# Shaping a minibinder for an archaeal MIP18-like protein

The target is an archaeal MIP18 family-like domain-containing protein.

Target sequence: MSLARLLRGRKEPHGKAITDSSILKGVEVNEIGIVELWIKPSNPHCPCCLDDLCRLRDQVSRQKGISDCHIEVVGIPQSDRWTAAVNER

Starting binder: LPRAIRELFRAYRRLKRAGRGRSREFREAARDFRRRLRRVARENPDNQAAQLLIELFEAEAERLVRENQ

The predicted pose of the binder on its target:
């Protein structure tokens, strides 16, 4: 419930809603409160986009009822490197 | 590190603002920004997020320098 509100209220650094289908490619929440998000950043060369995803993961992981969040970065060059960076503890 | 990253974004915003102004102001901001990037890279050699962020910032600084010429 609060996850949906958090996502709907959020814009990414270049002004699109993070829930835009060009950006949010998938959402999964399992039985123990682990969230997985599949996200294509709007600009794969922008440091602000990387920072925003790091903050998003942290904010989601702090939501009541959520035990952890993983963001899978997709659709860009070096997506595996972005994924590792965004989910670094 | 979160403080260092906030300071990098402040320096980045200053550099972008200076790019609309005088050449000397821009060169000074660019030198300051690159110095800060090098320091963060040195202090966080094993942090993957910091290293990727710095690489993105370095490329952005190069682009801004090219546009200001």
């Amino acid at each position: 419930m609060s996850l949906a509100r958090l996502l709907r209220g959020r814009k990414e650094p270049h002004g699109k809603a993070i829930t835009d289908s060009s950006i949010l490619k998938g959402v999964e929440v399992n039985e123990i409160g682990i969230v997985e998000l599949w996200i294509k950043p709007s600009n794969p060369h922008c440091p602000c986009c990387l920072d925003d995803l790091c903050r998003l993961r942290d904010q989601v992981s702090r939501q009541k009822g959520i035990s952890d969040c993983h963001i899978e970065v997709v659709g860009i060059p070096q997506s595996d490197r972005w994924t590792a960076a965004v989910n670094e503890r | 590190l979160p403080r260092a990253i906030r300071e990098l974004f402040r320096a980045y915003r200053r550099l972008k603002r200076a790019g609309r102004g005088r050449s000397r102001e821009f060169r000074e901001a660019a030198r300051d920004f690159r110095r800060r990037l090098r320091r963060v890279a040195r202090e966080n050699p094993d942090n993957q997020a910091a290293q990727l962020l710095i690489e993105l910032f370095e490329a952005e600084a190069e682009r801004l320098v090219r546009e200001n010429q």

Every structure and effect described here comes from computational prediction, not from measurement.

## The binder's third helix and the target's Pro47

The first step combines Leu52Tyr, Leu53Thr, Glu55Trp and Phe57Tyr in the binder's third helix. Leu52 rests against the target's Leu50, Arg81 and Trp82, Leu53 against its Pro47 and Leu50, and Phe57 against Pro47, while Glu55 forms a salt bridge with Arg81. The prediction: a far worse binder, with no reliable bound position. Crowding and loss of the charge pair could both contribute. The starting design remains the parent, the best design so far and the one each step builds on.

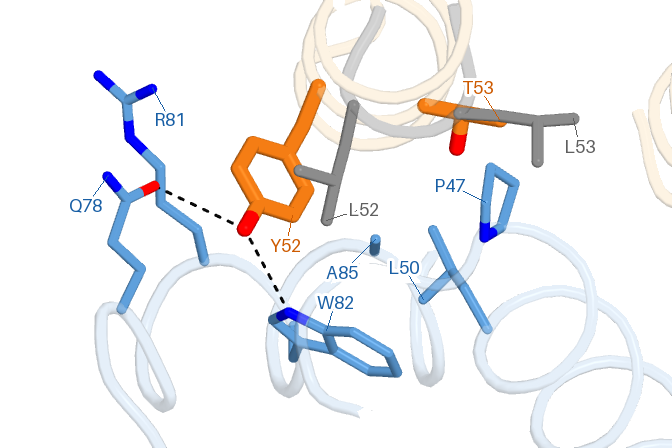
Leu52Tyr and Leu53Thr near the target's Pro47, Leu50 and Trp82, with old side chains gray, new ones orange and target residues blue. The close-ups each come from a single predicted structure, whose polar contacts are dashed; only those that persist from model to model count as bonds in the text.

Next come Phe9Asp, Tyr12Ala, Leu53Pro and Phe57Ala. From the binder's first helix, Phe9 covers the target's Pro47, Cys48 and Asp51, and Tyr12 grazes Cys48. Leu53 and Phe57 also meet the target's Pro47. These mutations are expected to lower affinity sharply, and no dependable complex emerges. They probably strip away the nonpolar cover around Pro47, and a proline may distort the binder's helix too.

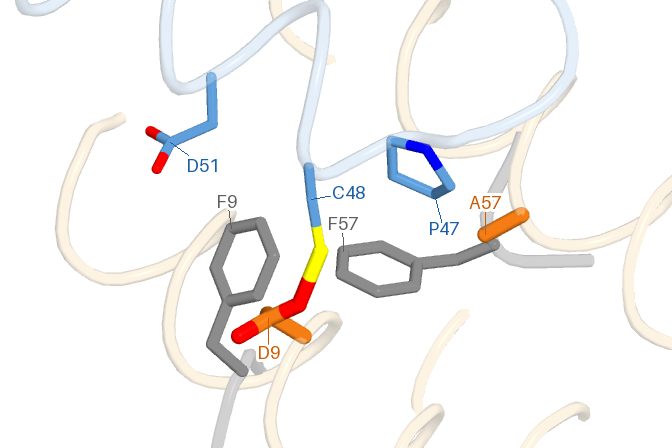
Phe9Asp and Phe57Ala beside the target's Pro47, Cys48 and Asp51.

## Binder position 49 and its surroundings

Ala49Tyr enlarges a residue that touches the target's Ala85 and makes a backbone hydrogen bond to its Glu88. The predicted effect on binding is favorable, and this becomes the parent. Tyr49 keeps both contacts, reaches the target's Leu50 and Cys54, and hydrogen-bonds to its Asp51. The ring likely fills space that alanine's methyl group leaves empty.

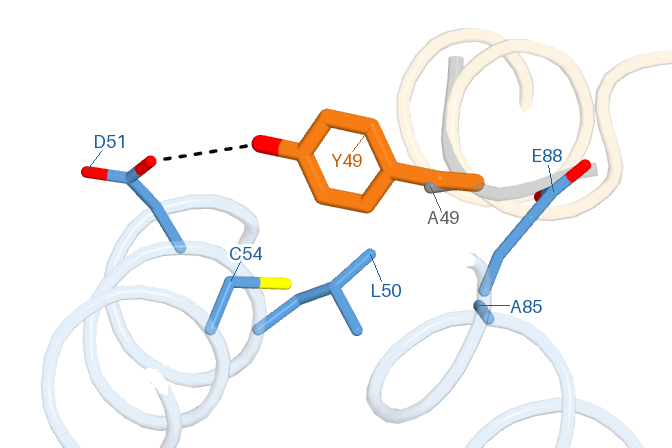
Ala49Tyr among the target's Leu50, Asp51, Cys54, Ala85 and Glu88.

Tyr49Ser, Leu52Glu, Leu53Ile and Phe57Tyr replace that ring and residues lying over the target's Pro47, Leu50 and Trp82. Compared with the parent, the set is predicted to reduce affinity greatly. The binder cannot be placed with confidence, plausibly because serine gives up the ring's packing and glutamate brings charge to a largely nonpolar patch.

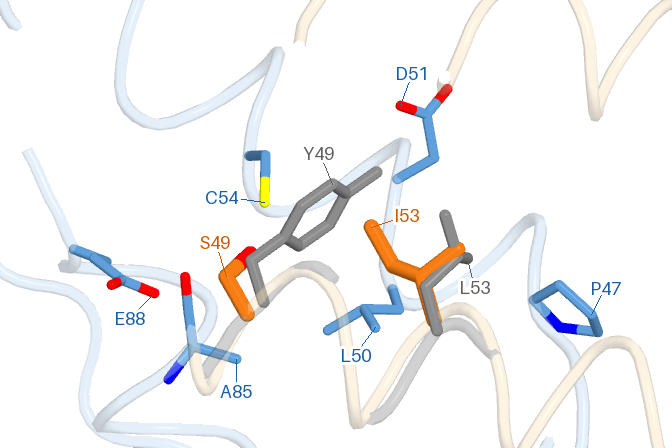
Tyr49Ser and Leu53Ile, overlaid on the parent's pose, near the target's Pro47, Leu50 and Cys54.

The next step makes Asn47Ser, Glu55Asp and Leu56Ile. The binder's Asn47, in a loop, brushes the target's Glu88. Glu55 pairs with the target's Arg81, and Leu56 sits among its His45, Pro47, Leu50 and Trp82. For this binder, the trio helps predicted binding and is carried forward.

Ser47 now hydrogen-bonds to Glu88, Asp55 keeps the salt bridge, and Ile56 meets the target's Cys46, Pro47 and Trp82. Elsewhere in the binder, Tyr12 settles onto Pro47 and Tyr49 loses its bond to Asp51. The new loop contact may help, but no single mutation can take the credit.

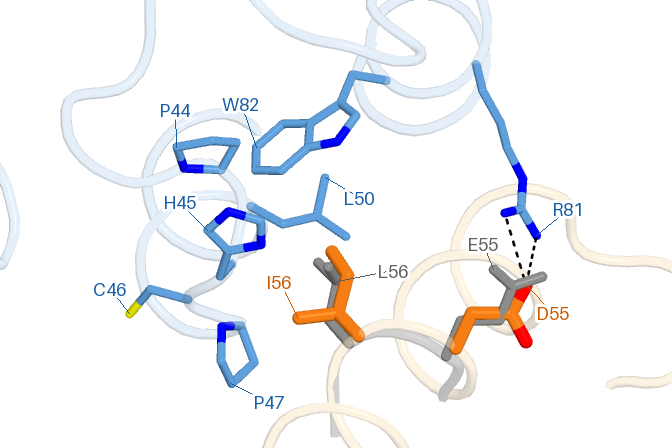
Leu56Ile and Glu55Asp with the target's Cys46, Pro47, Arg81 and Trp82.

Leu1Met, Leu37Met, Gln48Ala and Tyr49Phe follow. Leu1 skims the target's Asp51 and Arg55, Leu37 has no lasting contact, Gln48 makes a backbone bond to the target's Glu88, and Tyr49 covers its Leu50, Cys54 and Ala85. The computed result: essentially no change in binding, so the parent stays. Ala48 keeps the backbone bond and touches the target's Ala84. Phe49 reproduces the tyrosine's contacts, suggesting that the hydroxyl is dispensable.

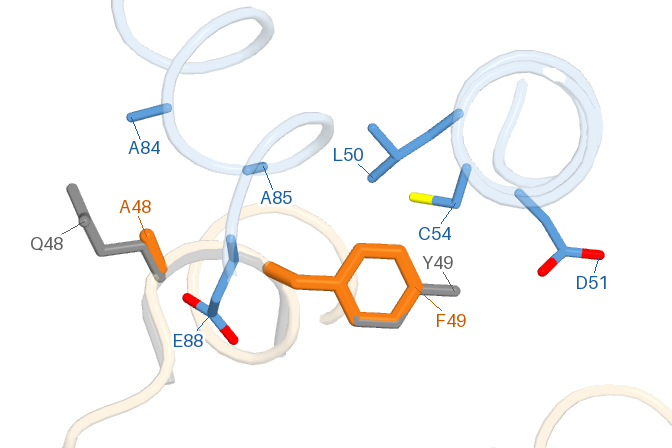
Tyr49Phe and Gln48Ala near the target's Leu50, Cys54, Ala84, Ala85 and Glu88.

Leu1Tyr, Tyr12Trp, Tyr49Lys and Asp55Ile alter the binder's tip, a contact with the target's Pro47, the ring over its Leu50 and the salt bridge to its Arg81. Together they are expected to lower affinity substantially. Tyr1 gains a hydrogen bond to the target's Asp51, but Lys49 loses Leu50 and Ala85, Trp12 only grazes Pro47, and Ile55 hardly reaches Arg81. The central losses seem to outweigh the gain at the edge.

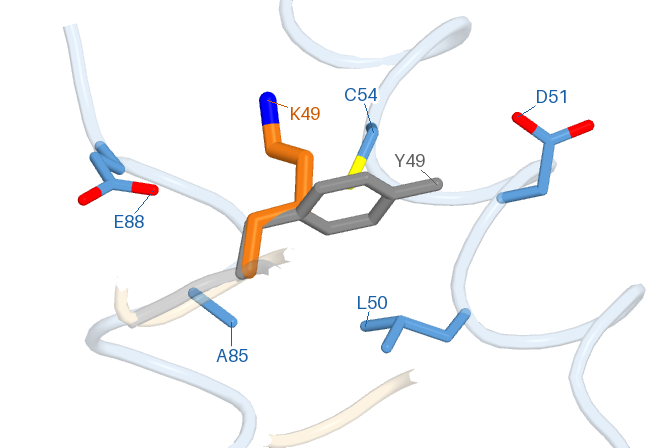
Tyr49Lys beside the target's Leu50, Cys54 and Ala85.

Tyr49Ile, alone, puts a branched side chain where the ring meets the target's Leu50, Cys54 and Ala85. Its modelled effect on binding is detrimental. Isoleucine touches the same residues, so those contacts do not explain the drop. Nearby, the binder's Gln48 gains contact with Ala85, while its Ser47 loses the bond to Glu88. A flat ring may simply seat this region better.

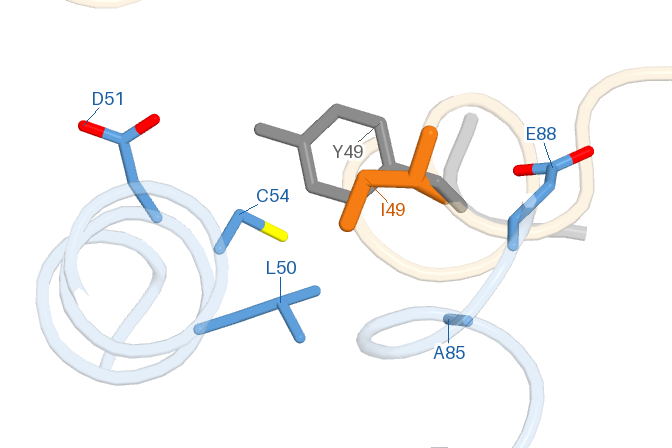
Tyr49Ile with the target's Leu50, Cys54, Ala85 and Glu88.

## Around the target's Arg81 and His45

Gln51Glu changes a binder residue that makes a backbone hydrogen bond with the target's Arg81. Compared with the parent, it is predicted to preserve affinity, and it is not kept. Glu51 makes only glancing contact with Arg81: an acid near an arginine does not guarantee a salt bridge.

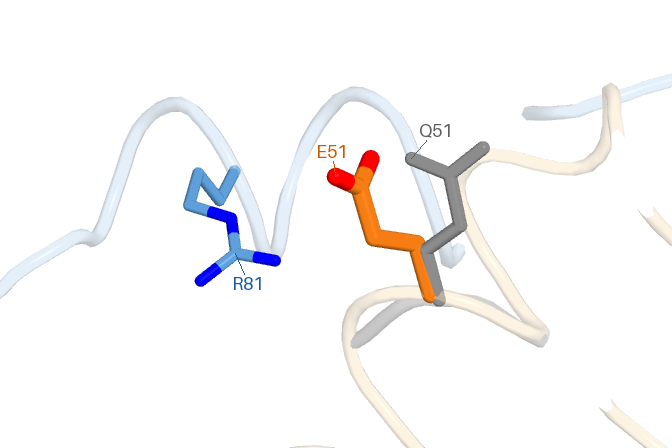
Gln51Glu next to the target's Arg81.

Glu60Gln removes the charge from a residue that just reaches the target's His45. For this binder, the mutation is computed to be binding-neutral, and the parent stands. Gln60 hydrogen-bonds to the backbone of His45, perhaps gaining little because water can satisfy the same groups.

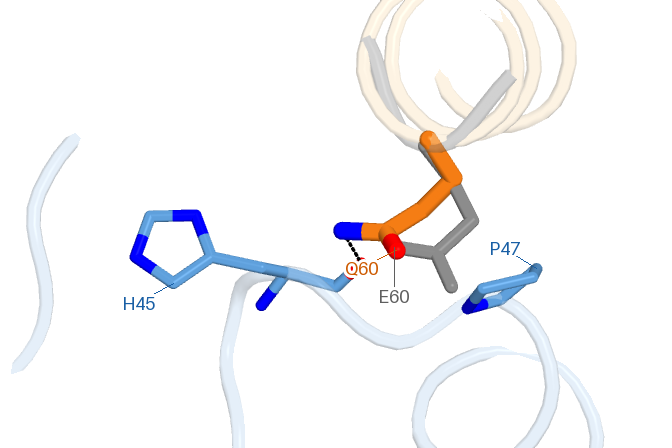
Glu60Gln near the target's His45 and Pro47.

Phe9Tyr, Leu52Ala, Asp55Tyr and Ile56Ala come together. Phe9 and Ile56 both contact the target's Pro47, Leu52 lies on its Leu50 and Trp82, and Asp55 pairs with its Arg81. The prediction: a much worse binder, with no trustworthy docked arrangement. The alanines probably hollow out the core just as the salt bridge disappears, so little can be said about Tyr9 itself.

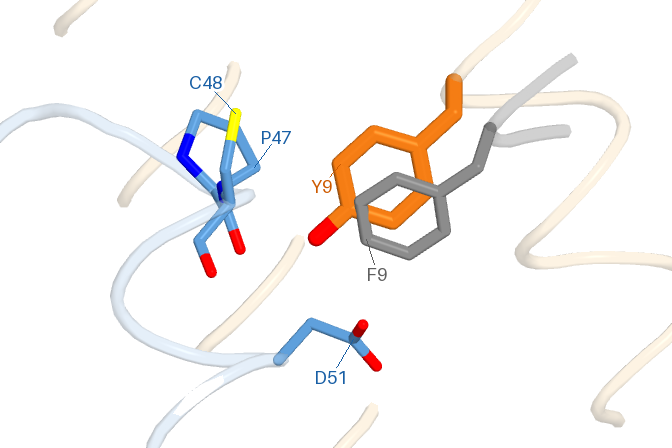
Phe9Tyr beside the target's Pro47, Cys48 and Asp51.

Another step combines Ile56Leu, Ala59Tyr, Glu60Gln and Val65Glu. Ile56 touches the target's Cys46, Pro47 and Trp82, Glu60 brushes its His45, and neither Ala59 nor Val65 makes steady contact. The set is expected to raise affinity, and it becomes the parent.

Leu56 regains the target's His45 and Leu50, Tyr59 leans on His45, and Gln60 bonds to that histidine's backbone while touching Pro47. Glu65 stays out of the interface, and the binder's Tyr12 eases off Pro47. Since Glu60Gln alone is neutral, the fuller enclosure of His45 is a plausible explanation, though the step isolates none of its parts.

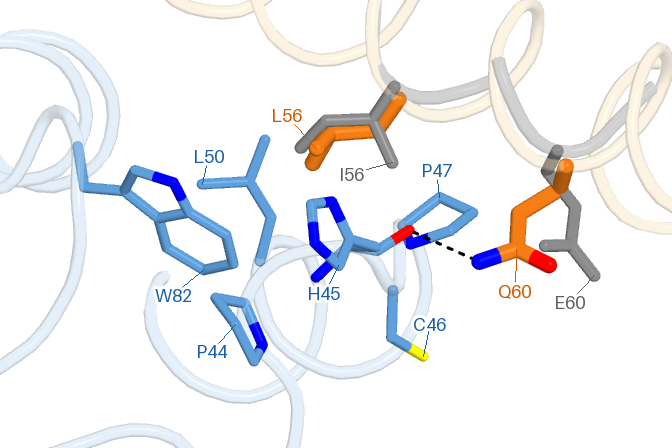
Ile56Leu and Glu60Gln among the target's His45, Pro47, Leu50 and Trp82.

## The nonpolar core and its charged border

Of Ile5Val, Phe57Met and Glu67Gln, only the second changes a steady contact, that of Phe57 with the target's Pro47. The predicted effect on binding is neutral, and the parent is retained. Met57 still covers Pro47, and the binder's Tyr12 returns to it, while Leu53 loses the target's Leu50. A flexible nonpolar chain can apparently stand in for this ring.

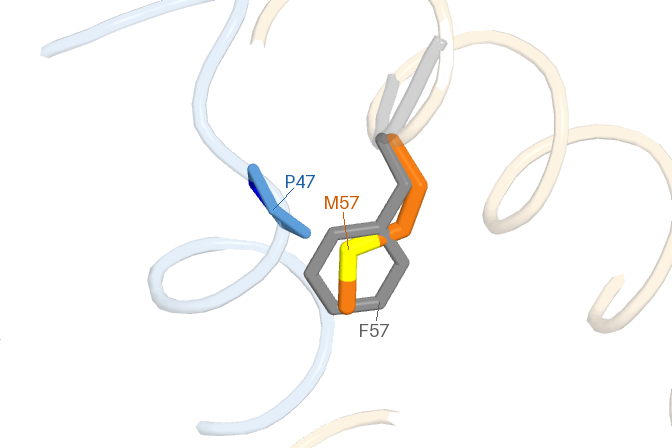
Phe57Met against the target's Pro47.

Tyr49Arg, Leu52Phe, Leu56Ile and Tyr59Ser run along the third helix. Tyr49 and Leu52 share the target's Leu50 and Ala85, while Leu56 and Tyr59 share its His45. Compared with the parent, they are predicted to reduce affinity. Arg49 adds hydrogen bonds to the target's backbone, but leaves Leu50 and approaches the target's positively charged Arg57. Phe52 keeps leucine's contacts and adds the target's Gln78, whereas Ile56 retains only Pro47 and Ser59 loses His45. Repulsion and thinner packing likely outweigh the additions.

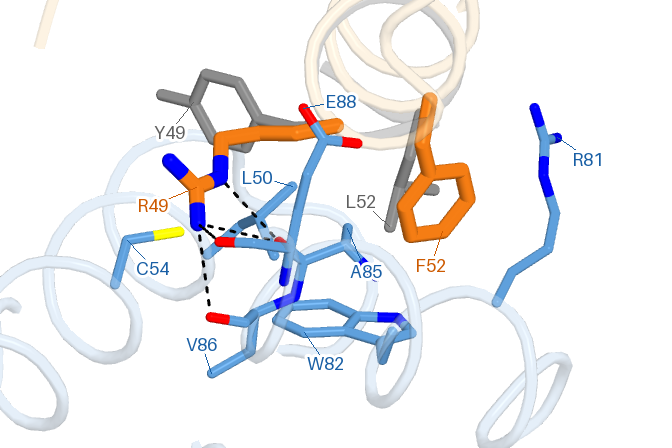
Tyr49Arg and Leu52Phe near the target's Leu50, Trp82, Ala85, Val86 and Glu88.

Phe9Gln, Leu52Phe, Asp55His and Phe57Asp replace both phenylalanines on the target's Pro47, a leucine on its Leu50 and the acid paired with its Arg81. For this binder, the combination severely hinders modelled binding. Gln9 and Asp57 leave Pro47, Phe52 misses Leu50, and His55 trades the salt bridge for a hydrogen bond to the target's Gln78. Polar side chains seem poor substitutes for rings against a proline.

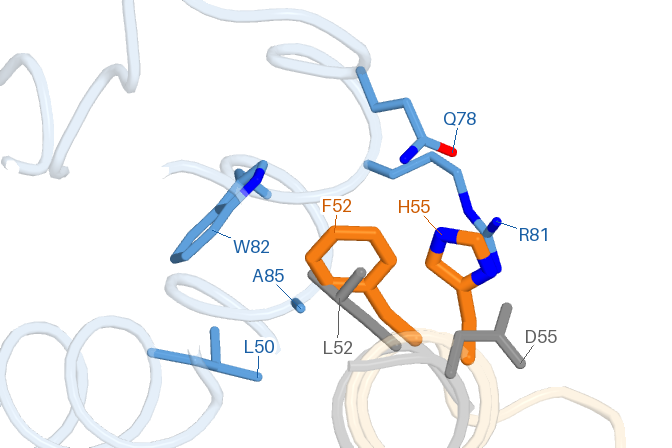
Leu52Phe and Asp55His with the target's Leu50, Gln78, Arg81 and Trp82.

Phe9Met, Tyr12Ser, Tyr49Glu and Asp55Arg change the first helix's rings near the target's Pro47, the ring over its Leu50 and the partner of its Arg81. The computed outcome: a far worse binder. Glu49 lies near the target's acidic Asp51 and Glu88, and the binder's Arg55 faces Arg81, so repulsion is likely at both sites. Met9 and Ser12 miss Pro47, and the binder's Gln51 and Gln60 lose their hydrogen bonds.

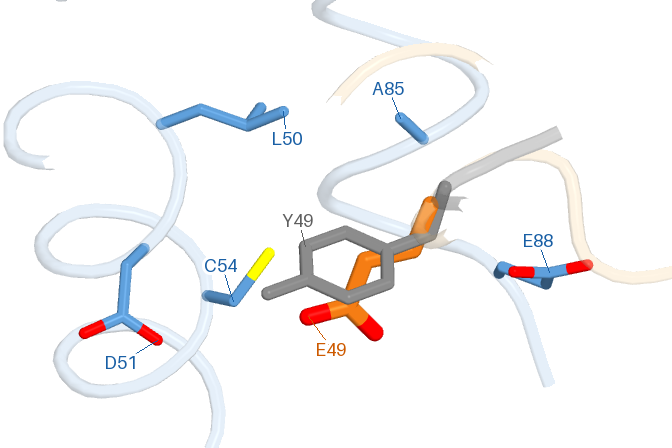
Tyr49Glu among the target's Asp51, Cys54 and Glu88.

## The whole interface

The best design carries Asn47Ser, Ala49Tyr, Glu55Asp, Ala59Tyr, Glu60Gln and Val65Glu. It is predicted to bind far better than the start, with a confidently modelled interface.

Final binder: LPRAIRELFRAYRRLKRAGRGRSREFREAARDFRRRLRRVARENPDSQYAQLLIDLFEYQAERLERENQ

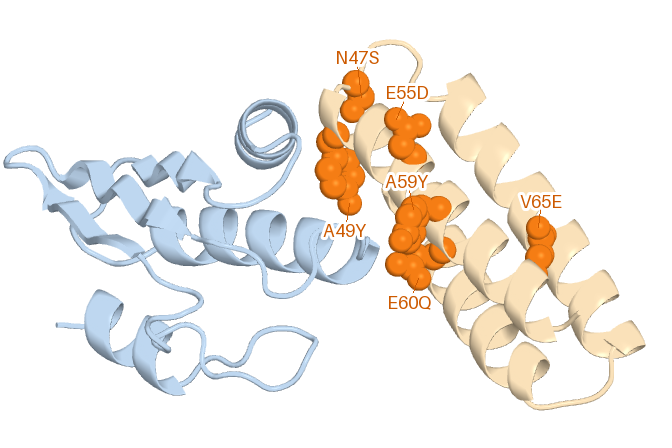
The final complex, with the target pale blue, the binder pale orange and side chains that differ from the start as orange spheres.

The predictions favor a nonpolar face over the target's Pro47, Leu50 and Trp82, supplied by the binder's Phe9, Leu52, Leu53, Leu56 and Phe57. Methionine appears tolerable at 57, and both leucine and isoleucine at 56 occur in improved designs. The clearest single preference is an aromatic ring at binder position 49, where tyrosine beats alanine and isoleucine, and phenylalanine looks comparable.

Around that core, they favor an acid at binder position 55 facing the target's Arg81, and hydrogen bonds from positions 47 to 49 to its Glu88. Tyr59 and Gln60 against the target's His45 are supported as part of a group. They disfavor combinations that shrink the core side chains or make them polar, put either charge at 49, or remove the acid at 55, even when new hydrogen bonds form in exchange.